The target was a beta-lactamase from Armatimonas, or possibly one domain of it. Enzymes of this family hydrolyze beta-lactam antibiotics.

Target sequence: MSELFDKNFPGEGGGAVTVVGSHIARFGVGLDQRVVPCSTFKIVLAHLALEAKLVKGPDELWKFTGKKSGRKEWDRDLSLRTALETSAEWYFQQVARKLGAERLRAGVKKIGYGSGWSGKDPALAWHDGTITISPVEHVLLMQRLSAGTWPFPLELQNTVKKCLAYSVDSNVTLWGKTGSSGKGKDGRSLGWYVGAFSRQGETTAFAILRHAPGAIGPQVRERLVQRLTTPY

The starting binder was this nanobody: QVQLVESGGGMVQPGGSLRLSCAASGFKFQIYEMSWVRRAPGKGPEWVSTIIALGRTTSYADSVKGRFTISRDNAKNTLYLQMNSLKPEDTALYYCATKRYTDEGPKYHWGQGTQVTVSS

Predicted starting complex, target first:
């Protein structure tokens, strides 16, 4: 476990927290500082969408009718599964609008998510600073989700985790969600990757954050996956 | 060093079919989103299709939907483009492409391309 993570992972301005059973391990910096969750918040939105029956299941298509983003993988009809896979903004903005502020705030509260949500516009929640979470808080939520102990039916939690699955070697299972911010005033951005992996019968929950120039979620995920796979 | 080598191009009549291949090396192919891009004579690059690693989601330009199919074989480190019902406007140099993330941001990689010519 410690050979996968060290003080230099996932790079400049970054750190990771892991949980295996009752053991928390900390690597690098920034682990107790709350920041915006970015698209990692879509894990919460997915649970709330299914709970509220905004979709019949993970593969029901919602029609794309909004403004083109210029990204072809977003500018199409999407299901919950494909929206999570591509991190499509319009889909989750619609989820947030359909939930409304009351249900979003209550959902965040019952999950026990970071700071709680103090905002007014649910479609901006994961970007505007009105909800924040630290890597330490995030990994504990990922451990609970891995164990099926979020306050939702187990089958619902399993459905969301299946939508978050990511391909690795045949001996490793991985599910997780990336998050990326735009460039801040200081030229730095956030890159998140949170979830869990299993190998050799052991499950590790993780929260990984990089706060540095050029940081984005897919970069962080790529680095974890490279550590989980054999050299090419 | 990332290497992408396209093959399978050629001359074909309208309505015909071709299957393009892209052999990848120098990186862990299975974890990367892959794309096909084409460049017609005298024109800039046009995105054709993308396949992401996670969930195997695919997407296509409107001009090729229903006629082209992107696929990949991670065991062989190979990307494919099946092109059916070819039209003269599909004539182009076809490139295999990927994006990798460095400390400084994304870096794009391209092959040399394979020529597809559709004419009577």
């Amino acid at each position: 476990m410690s050979e996968l993570f060290d003080k230099n992972f996932p790079g400049e301005g970054g750190g990771a927290v892991t949980v295996v059973g009752s053991h928390i391990a900390r690597f690098g910096v920034g682990l107790d500082q709350r920041v915006v969750p970015c698209s990692t918040f879509k894990i919460v939105l997915a649970h709330l969408a299914l709970e509220a029956k905004l979709v019949k299941g993970p593969d029901e298509l919602w029609k794309f009718t909004g403004k083109k983003s210029g990204r072809k993988e977003w500018d199409r009809d999407l299901s919950l599964r494909t929206a999570l896979e591509t991190s499509a903004e319009w889909y989750f903005q619609q989820v947030a609008r359909k939930l409304g502020a009351e249900r979003l705030r209550a959902g965040v509260k019952k999950i026990g998510y970071g700071s709680g949500w103090s905002g007014k516009d649910p479609a901006l929640a994961w970007h505007d600073g009105t909800i924040t979470i630290s890597p330490v808080e995030h990994v504990l939520l990922m451990q609970r989700l891995s164990a099926g102990t979020w306050p939702f039916p187990l089958e619902l939690q399993n459905t969301v985790k299946k939508c978050l699955a990511y391909s690795v070697d045949s001996n490793v299972t991985l599910w997780g969600k990336t998050g990326s911010s735009g460039k801040g005033k200081d030229g730095r951005s956030l890159g998140w990757y949170v979830g869990a992996f299993s190998r050799q019968g052991e499950t590790t929950a993780f929260a990984i954050l990089r706060h540095a120039p050029g940081a984005i979620g897919p970069q962080v995920r790529e680095r974890l996956v490279q550590r989980l796979t054999t050299p090419y | 060093q990332v290497q992408l080598v396209e093959s399978g191009g050629g001359m074909v009549q309208p309505g015909g079919s071709l299957r393009l291949s892209c052999a990848a090396s120098g990186f862990k192919f299975q974890i990367y989103e892959m794309s096909w891009v084409r460049r017609a004579p005298g024109k800039g690059p046009e995105w054709v299709s993308t396949i992401i690693a996670l969930g195997r989601t695919t997407s296509y330009a409107d001009s090729v939907k229903g006629r082209f199919t992107i696929s990949r074989d991670n065991a062989k480190n190979t990307l494919y483009l099946q092109m059916n019902s070819l039209k003269p406007e599909d004539t182009a140099l076809y490139y295999c492409a990927t994006k990798r993330y460095t400390d400084e941001g994304p870096k794009y990689h391209w092959g040399q391309g394979t020529q597809v010519t559709v004419s009577s």

Residues are numbered sequentially along each chain, not by an antibody scheme. The target's site included helical residues Glu85 and Thr86, a helical stretch from Pro218 to Gln226, Arg210 on a strand, and loops bearing Lys72, Tyr166, Val168, Ile216 and Thr229. All structures and outcomes were computed, not measured, with each effect judged by comparing predicted interfaces.

The first design changed the binder's lysine 99 to serine, at a CDR3 position with no stable target contact. It was predicted to bind more weakly, so the starting nanobody remained the working design. The variant could not be placed reliably on the target, leaving the loss unexplained.

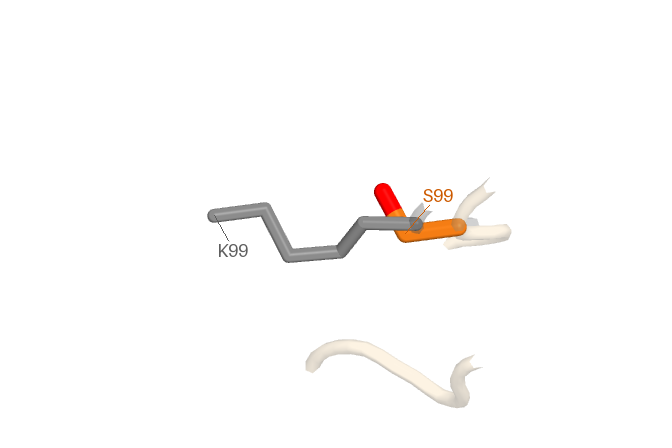
Lysine 99 to serine, with no target residue near enough to draw; close-ups show old side chains gray, new ones orange and target residues blue. Throughout, dashed lines are the polar contacts of just the one model drawn; a bond that most other predictions lack is treated as absent in the text.

In CDR1, the replacement of glutamine 30 to phenylalanine altered a residue that only grazed the target's Val168 and Thr229. It was predicted to stabilize the complex and entered the working design. The new ring lay against target Tyr166, Ser167, Val168, Val225 and Thr229, while the binder's Ile31 gained packing with target Tyr166 and Glu222. A large nonpolar ring probably covered this partly hydrophobic patch better than a polar amide.

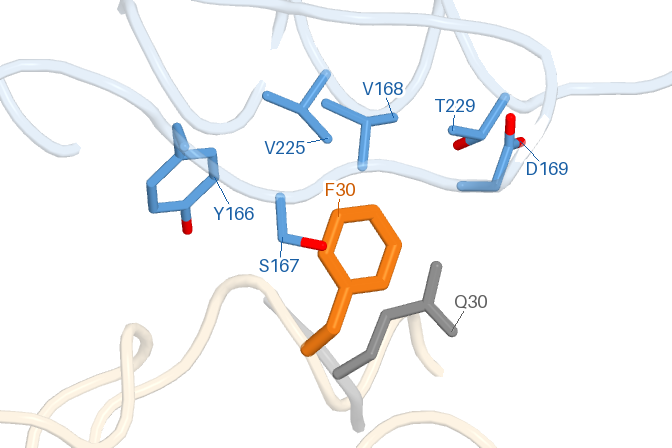
Glutamine 30 to phenylalanine, with target Tyr166, Ser167, Val168, Val225 and Thr229.

The next design combined tyrosine 32 to arginine with leucine 54 to phenylalanine. In CDR1, Tyr32 had touched and hydrogen-bonded to target Glu222; in CDR2, Leu54 had rested on target Glu85 and Tyr166. The pair outperformed the working design in silico, and both were kept. Arg32 formed a salt bridge with Glu222, Phe54 met target Tyr166 and Arg221, and the binder's Asp62 gained a salt bridge to target Lys72. Charge pairing and aromatic packing may both have helped, but their contributions could not be separated.

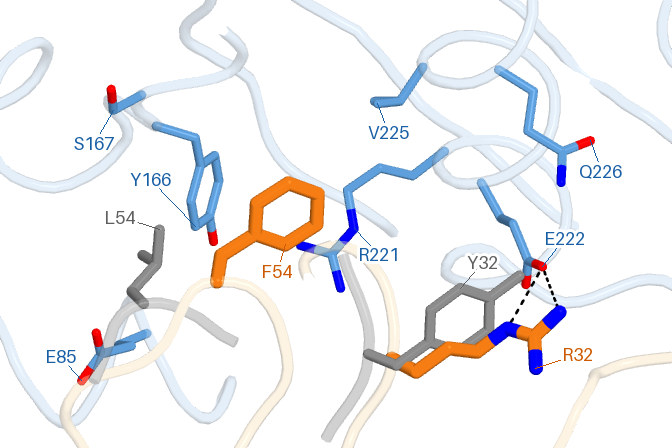
Tyrosine 32 to arginine and leucine 54 to phenylalanine, with target Glu85, Tyr166, Arg221 and Glu222.

Changing lysine 107 to glutamine removed a CDR3 charge that had no lasting partner on the target. Predicted binding was essentially unchanged, and lysine stayed. Glutamine found no partner either, suggesting that the position lay outside the interface.

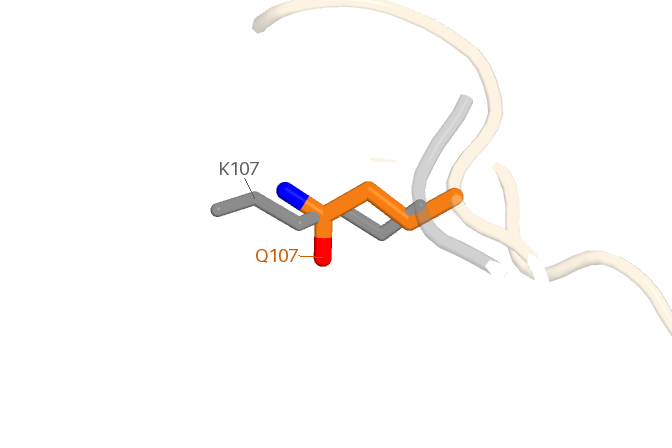
Lysine 107 to glutamine, with no target residue close enough to show.

Also in CDR3, tyrosine 101 to leucine replaced a ring that sat against target Ile216, Pro218 and Gln219. This design was predicted to bind far more weakly and was dropped. No trustworthy pose emerged, though a branched side chain plausibly could not reproduce the broad, flat contact of a ring against proline.

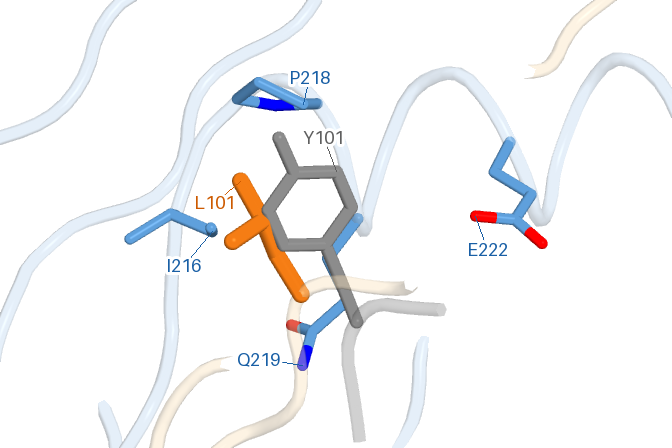
Tyrosine 101 to leucine, laid onto the earlier pose beside target Ile216, Pro218 and Gln219.

Tyrosine 101 to histidine offered the same target surface a different aromatic ring. The replacement was predicted to destabilize the complex greatly, so tyrosine remained. Again the binder could not be positioned with confidence. Together with the leucine result, this suggested that neither hydrophobicity nor a small ring sufficed, and that tyrosine's size and shape mattered.

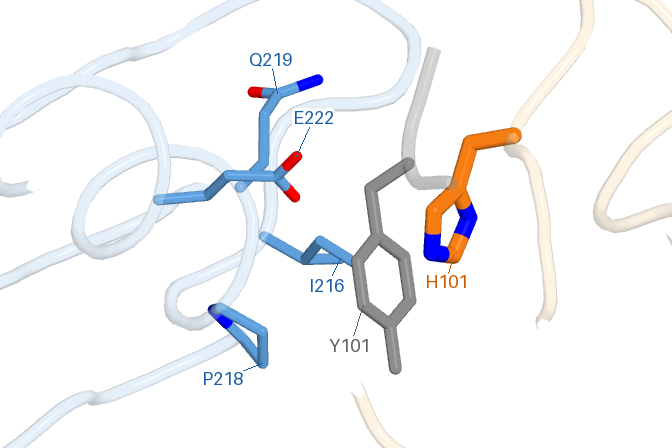
Tyrosine 101 to histidine, overlaid on the earlier pose with target Ile216, Pro218 and Gln219.

In CDR2, threonine 57 to histidine changed a residue that hydrogen-bonded to target Glu85 and leaned on Thr86. The design underperformed by a wide margin in silico and was set aside. Its contacts were too uncertain to read, but the bulkier ring may not have fitted where threonine's small side chain reached the carboxylate.

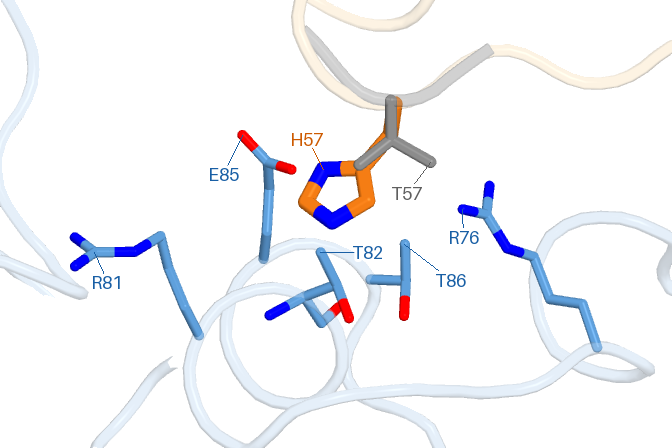
Threonine 57 to histidine, laid onto the earlier pose near target Arg76, Glu85 and Thr86.

Another design paired tyrosine 101 to leucine with aspartate 103 to tryptophan. Tyr101 had covered the surface around target Pro218, while Asp103, also in CDR3, had made salt bridges with target Arg210 and Arg223. Much weaker binding was predicted, and neither replacement was retained. There was no dependable pose. Tryptophan could not supply the negative charge, but leucine alone had already caused a large loss, so tryptophan's own effect remained unknown.

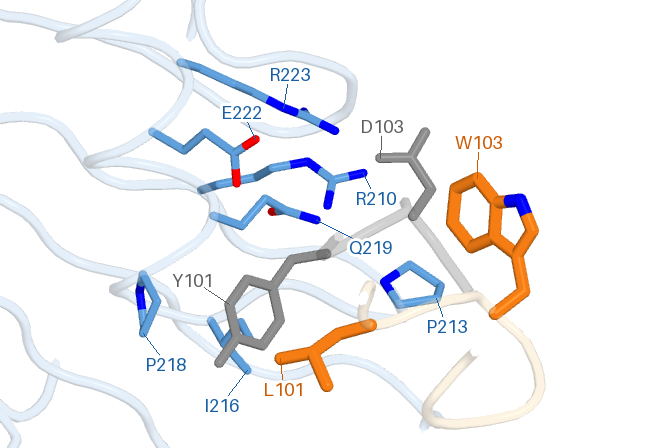
Tyrosine 101 to leucine and aspartate 103 to tryptophan, overlaid on the earlier pose with target Arg210, Pro218 and Arg223.

Back in CDR1, phenylalanine 29 to valine shrank a residue with no persistent target contact. The design was predicted to bind far more tightly and became the working design. Val29 did not engage the target either, but other contacts shifted. The binder's Phe30 gained packing with target Tyr166, its Phe54 reached target Val168, and its Arg56 backbone hydrogen-bonded to target Glu85, while its Lys28 and Ser59 lost some contact. The smaller side chain may have let the loops settle differently, an indirect effect that the contacts could not establish.

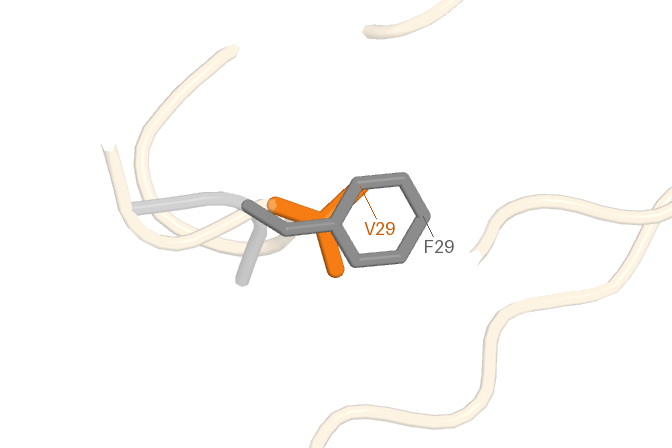
Phenylalanine 29 to valine, with no target residue within drawing distance.

Arginine 56 to tyrosine was then tried with aspartate 103 to glutamine. Arg56 had bonded through its backbone to target Glu85, and Asp103 had paired with target Arg210 and Arg223. The combination was predicted to destabilize the complex severely and was discarded. No reliable arrangement was found. Losing the charge opposite the arginines was a plausible cause, although the tyrosine could also have been responsible.

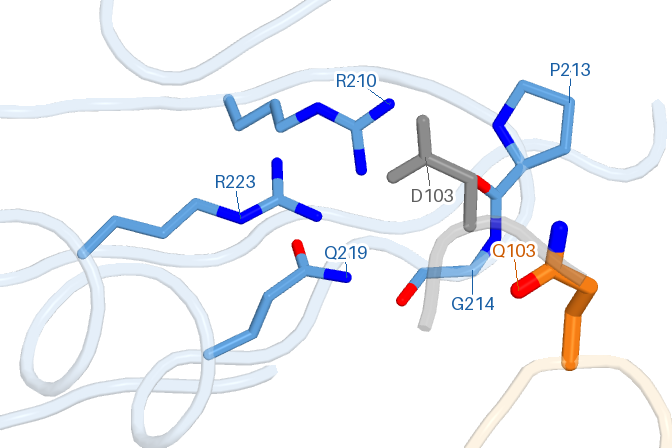
Aspartate 103 to glutamine, laid onto the earlier pose near target Arg210, Gln219 and Arg223.

Isoleucine 31 to threonine came together with serine 59 to aspartate. Ile31 had lain along the target helix at Glu222, Val225 and Gln226, whereas Ser59 in CDR2 had merely brushed target Lys72, Glu73 and Arg76. In silico the pair underperformed, leaving the working design intact. Thr31 no longer reached Gln226, and although Asp59 touched Lys72, the binder's Asp62 lost its salt bridge there. The binder's Asp103 also came near the like-charged target Glu12. Reduced packing, poorer charge pairing or both could have explained the decline.

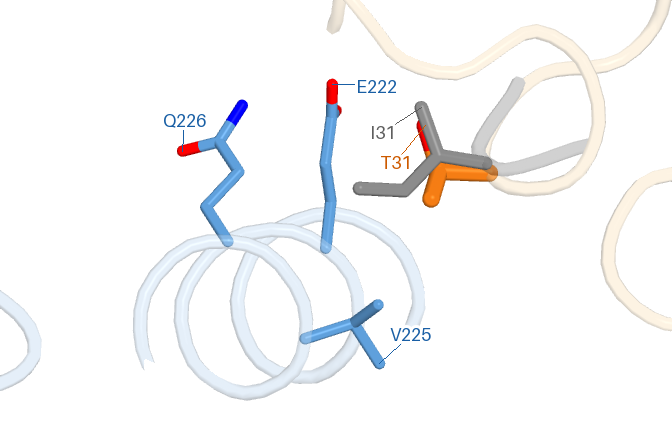
Isoleucine 31 to threonine, with target Glu222, Val225 and Gln226.

Within CDR2, isoleucine 52 to valine accompanied phenylalanine 54 to serine. Ile52 had contacted target Glu85 and Thr86, and Phe54 had nestled among target Tyr166, Val168, Arg221 and Val225. This design was predicted to bind much more weakly and was not kept. Val52 made no consistent contact, and Ser54 retained only Tyr166. The shorter side chains probably left the interface underfilled, though neither was tested alone.

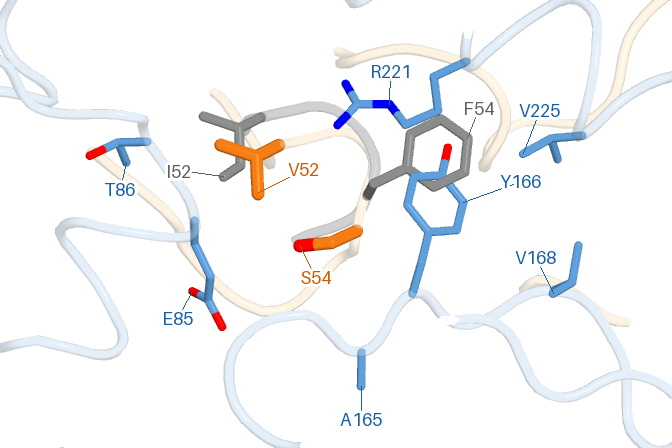
Isoleucine 52 to valine and phenylalanine 54 to serine, with target Glu85, Thr86, Tyr166, Val168, Arg221 and Val225.

Phenylalanine 30 to asparagine put an amide where the ring had met target Tyr166, Val168 and Val225. The replacement was predicted to destabilize the complex, so phenylalanine stayed. Asn30 still touched Tyr166 and made hydrogen bonds involving that residue and the backbone of target Ser167, but it reached neither valine. As with the original glutamine, a polar side chain seemed a poor substitute for hydrophobic coverage.

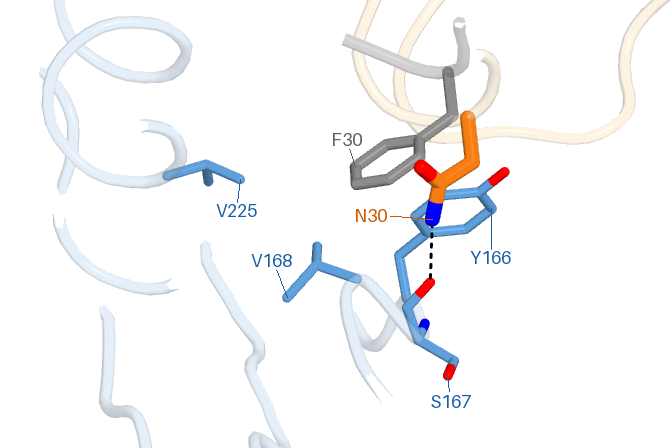
Phenylalanine 30 to asparagine, with target Tyr166, Ser167, Val168 and Val225.

Phenylalanine 27 to tyrosine added a hydroxyl to a CDR1 ring that only skimmed target Tyr232. The design performed about equally in silico and was not adopted. Tyrosine's contact was just as marginal, consistent with a peripheral position, although the binder's Ile31 lost its packing with target Val225.

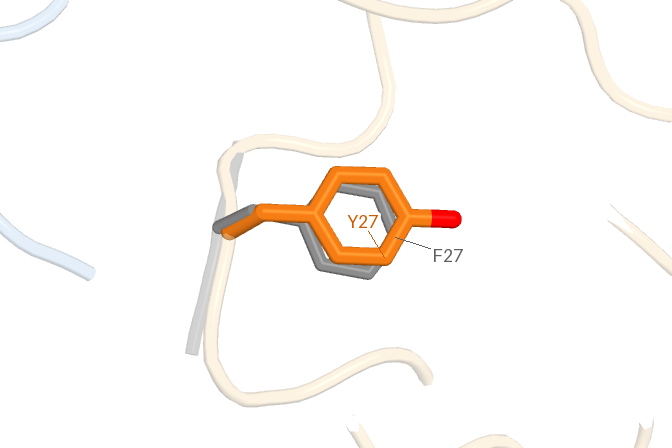
Phenylalanine 27 to tyrosine, with no target residue near enough to appear.

Isoleucine 52 to asparagine was combined with glycine 55 to tyrosine in CDR2. Ile52 had rested against target Glu85 and Thr86, while Gly55 had scarcely reached target Glu85 and Tyr166. The prediction was for weaker binding, and the working design stood. Asn52 hydrogen-bonded to the Glu85 backbone, and Tyr55 touched target Glu85 and Leu164 and bonded to the target backbone at Leu164 and Gly176. However, the binder's Phe54, Arg56 and Arg72 lost contacts with target Val168, Glu85 and Tyr166, respectively. The new interactions apparently did not repay the disturbance to existing ones.

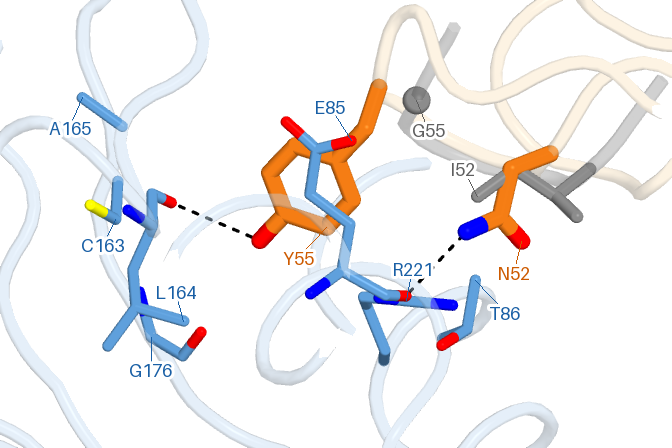
Isoleucine 52 to asparagine and glycine 55 to tyrosine, with target Glu85, Thr86, Leu164 and Gly176.

The best design overall carried phenylalanine 29 to valine, glutamine 30 to phenylalanine, tyrosine 32 to arginine and leucine 54 to phenylalanine. It was predicted to bind far more tightly than the starting nanobody, with a confidently modelled interface.

Final sequence: QVQLVESGGGMVQPGGSLRLSCAASGFKVFIREMSWVRRAPGKGPEWVSTIIAFGRTTSYADSVKGRFTISRDNAKNTLYLQMNSLKPEDTALYYCATKRYTDEGPKYHWGQGTQVTVSS

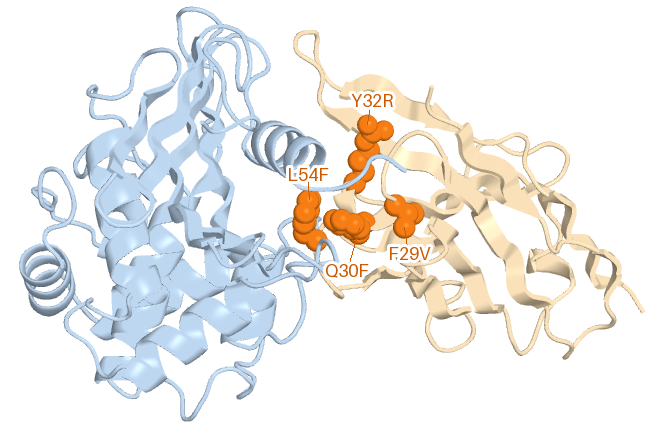
The whole final complex, with the target pale blue, the binder pale orange and the changed side chains as orange spheres.

The predictions favored a binder that covered the target's Tyr166, Val168 and Val225 patch with large nonpolar side chains: phenylalanine at 30 and 54, with isoleucine at 31 alongside. Around that patch, the favored design matched charges, setting its Arg32 against target Glu222, its Asp62 against target Lys72 and its Asp103 against target Arg210 and Arg223, though none of these pairs was tested alone. The predictions also favored tyrosine at binder position 101 over target Pro218, threonine at 57 and probably isoleucine at 52 beside target Glu85 and Thr86, and valine over phenylalanine at 29, despite its lack of direct contact. They argued against polar amides at 30, leucine or histidine at 101, histidine at 57, and combinations that shrank the CDR2 packing residues, removed the charge at 103 or traded established contacts for new hydrogen bonds.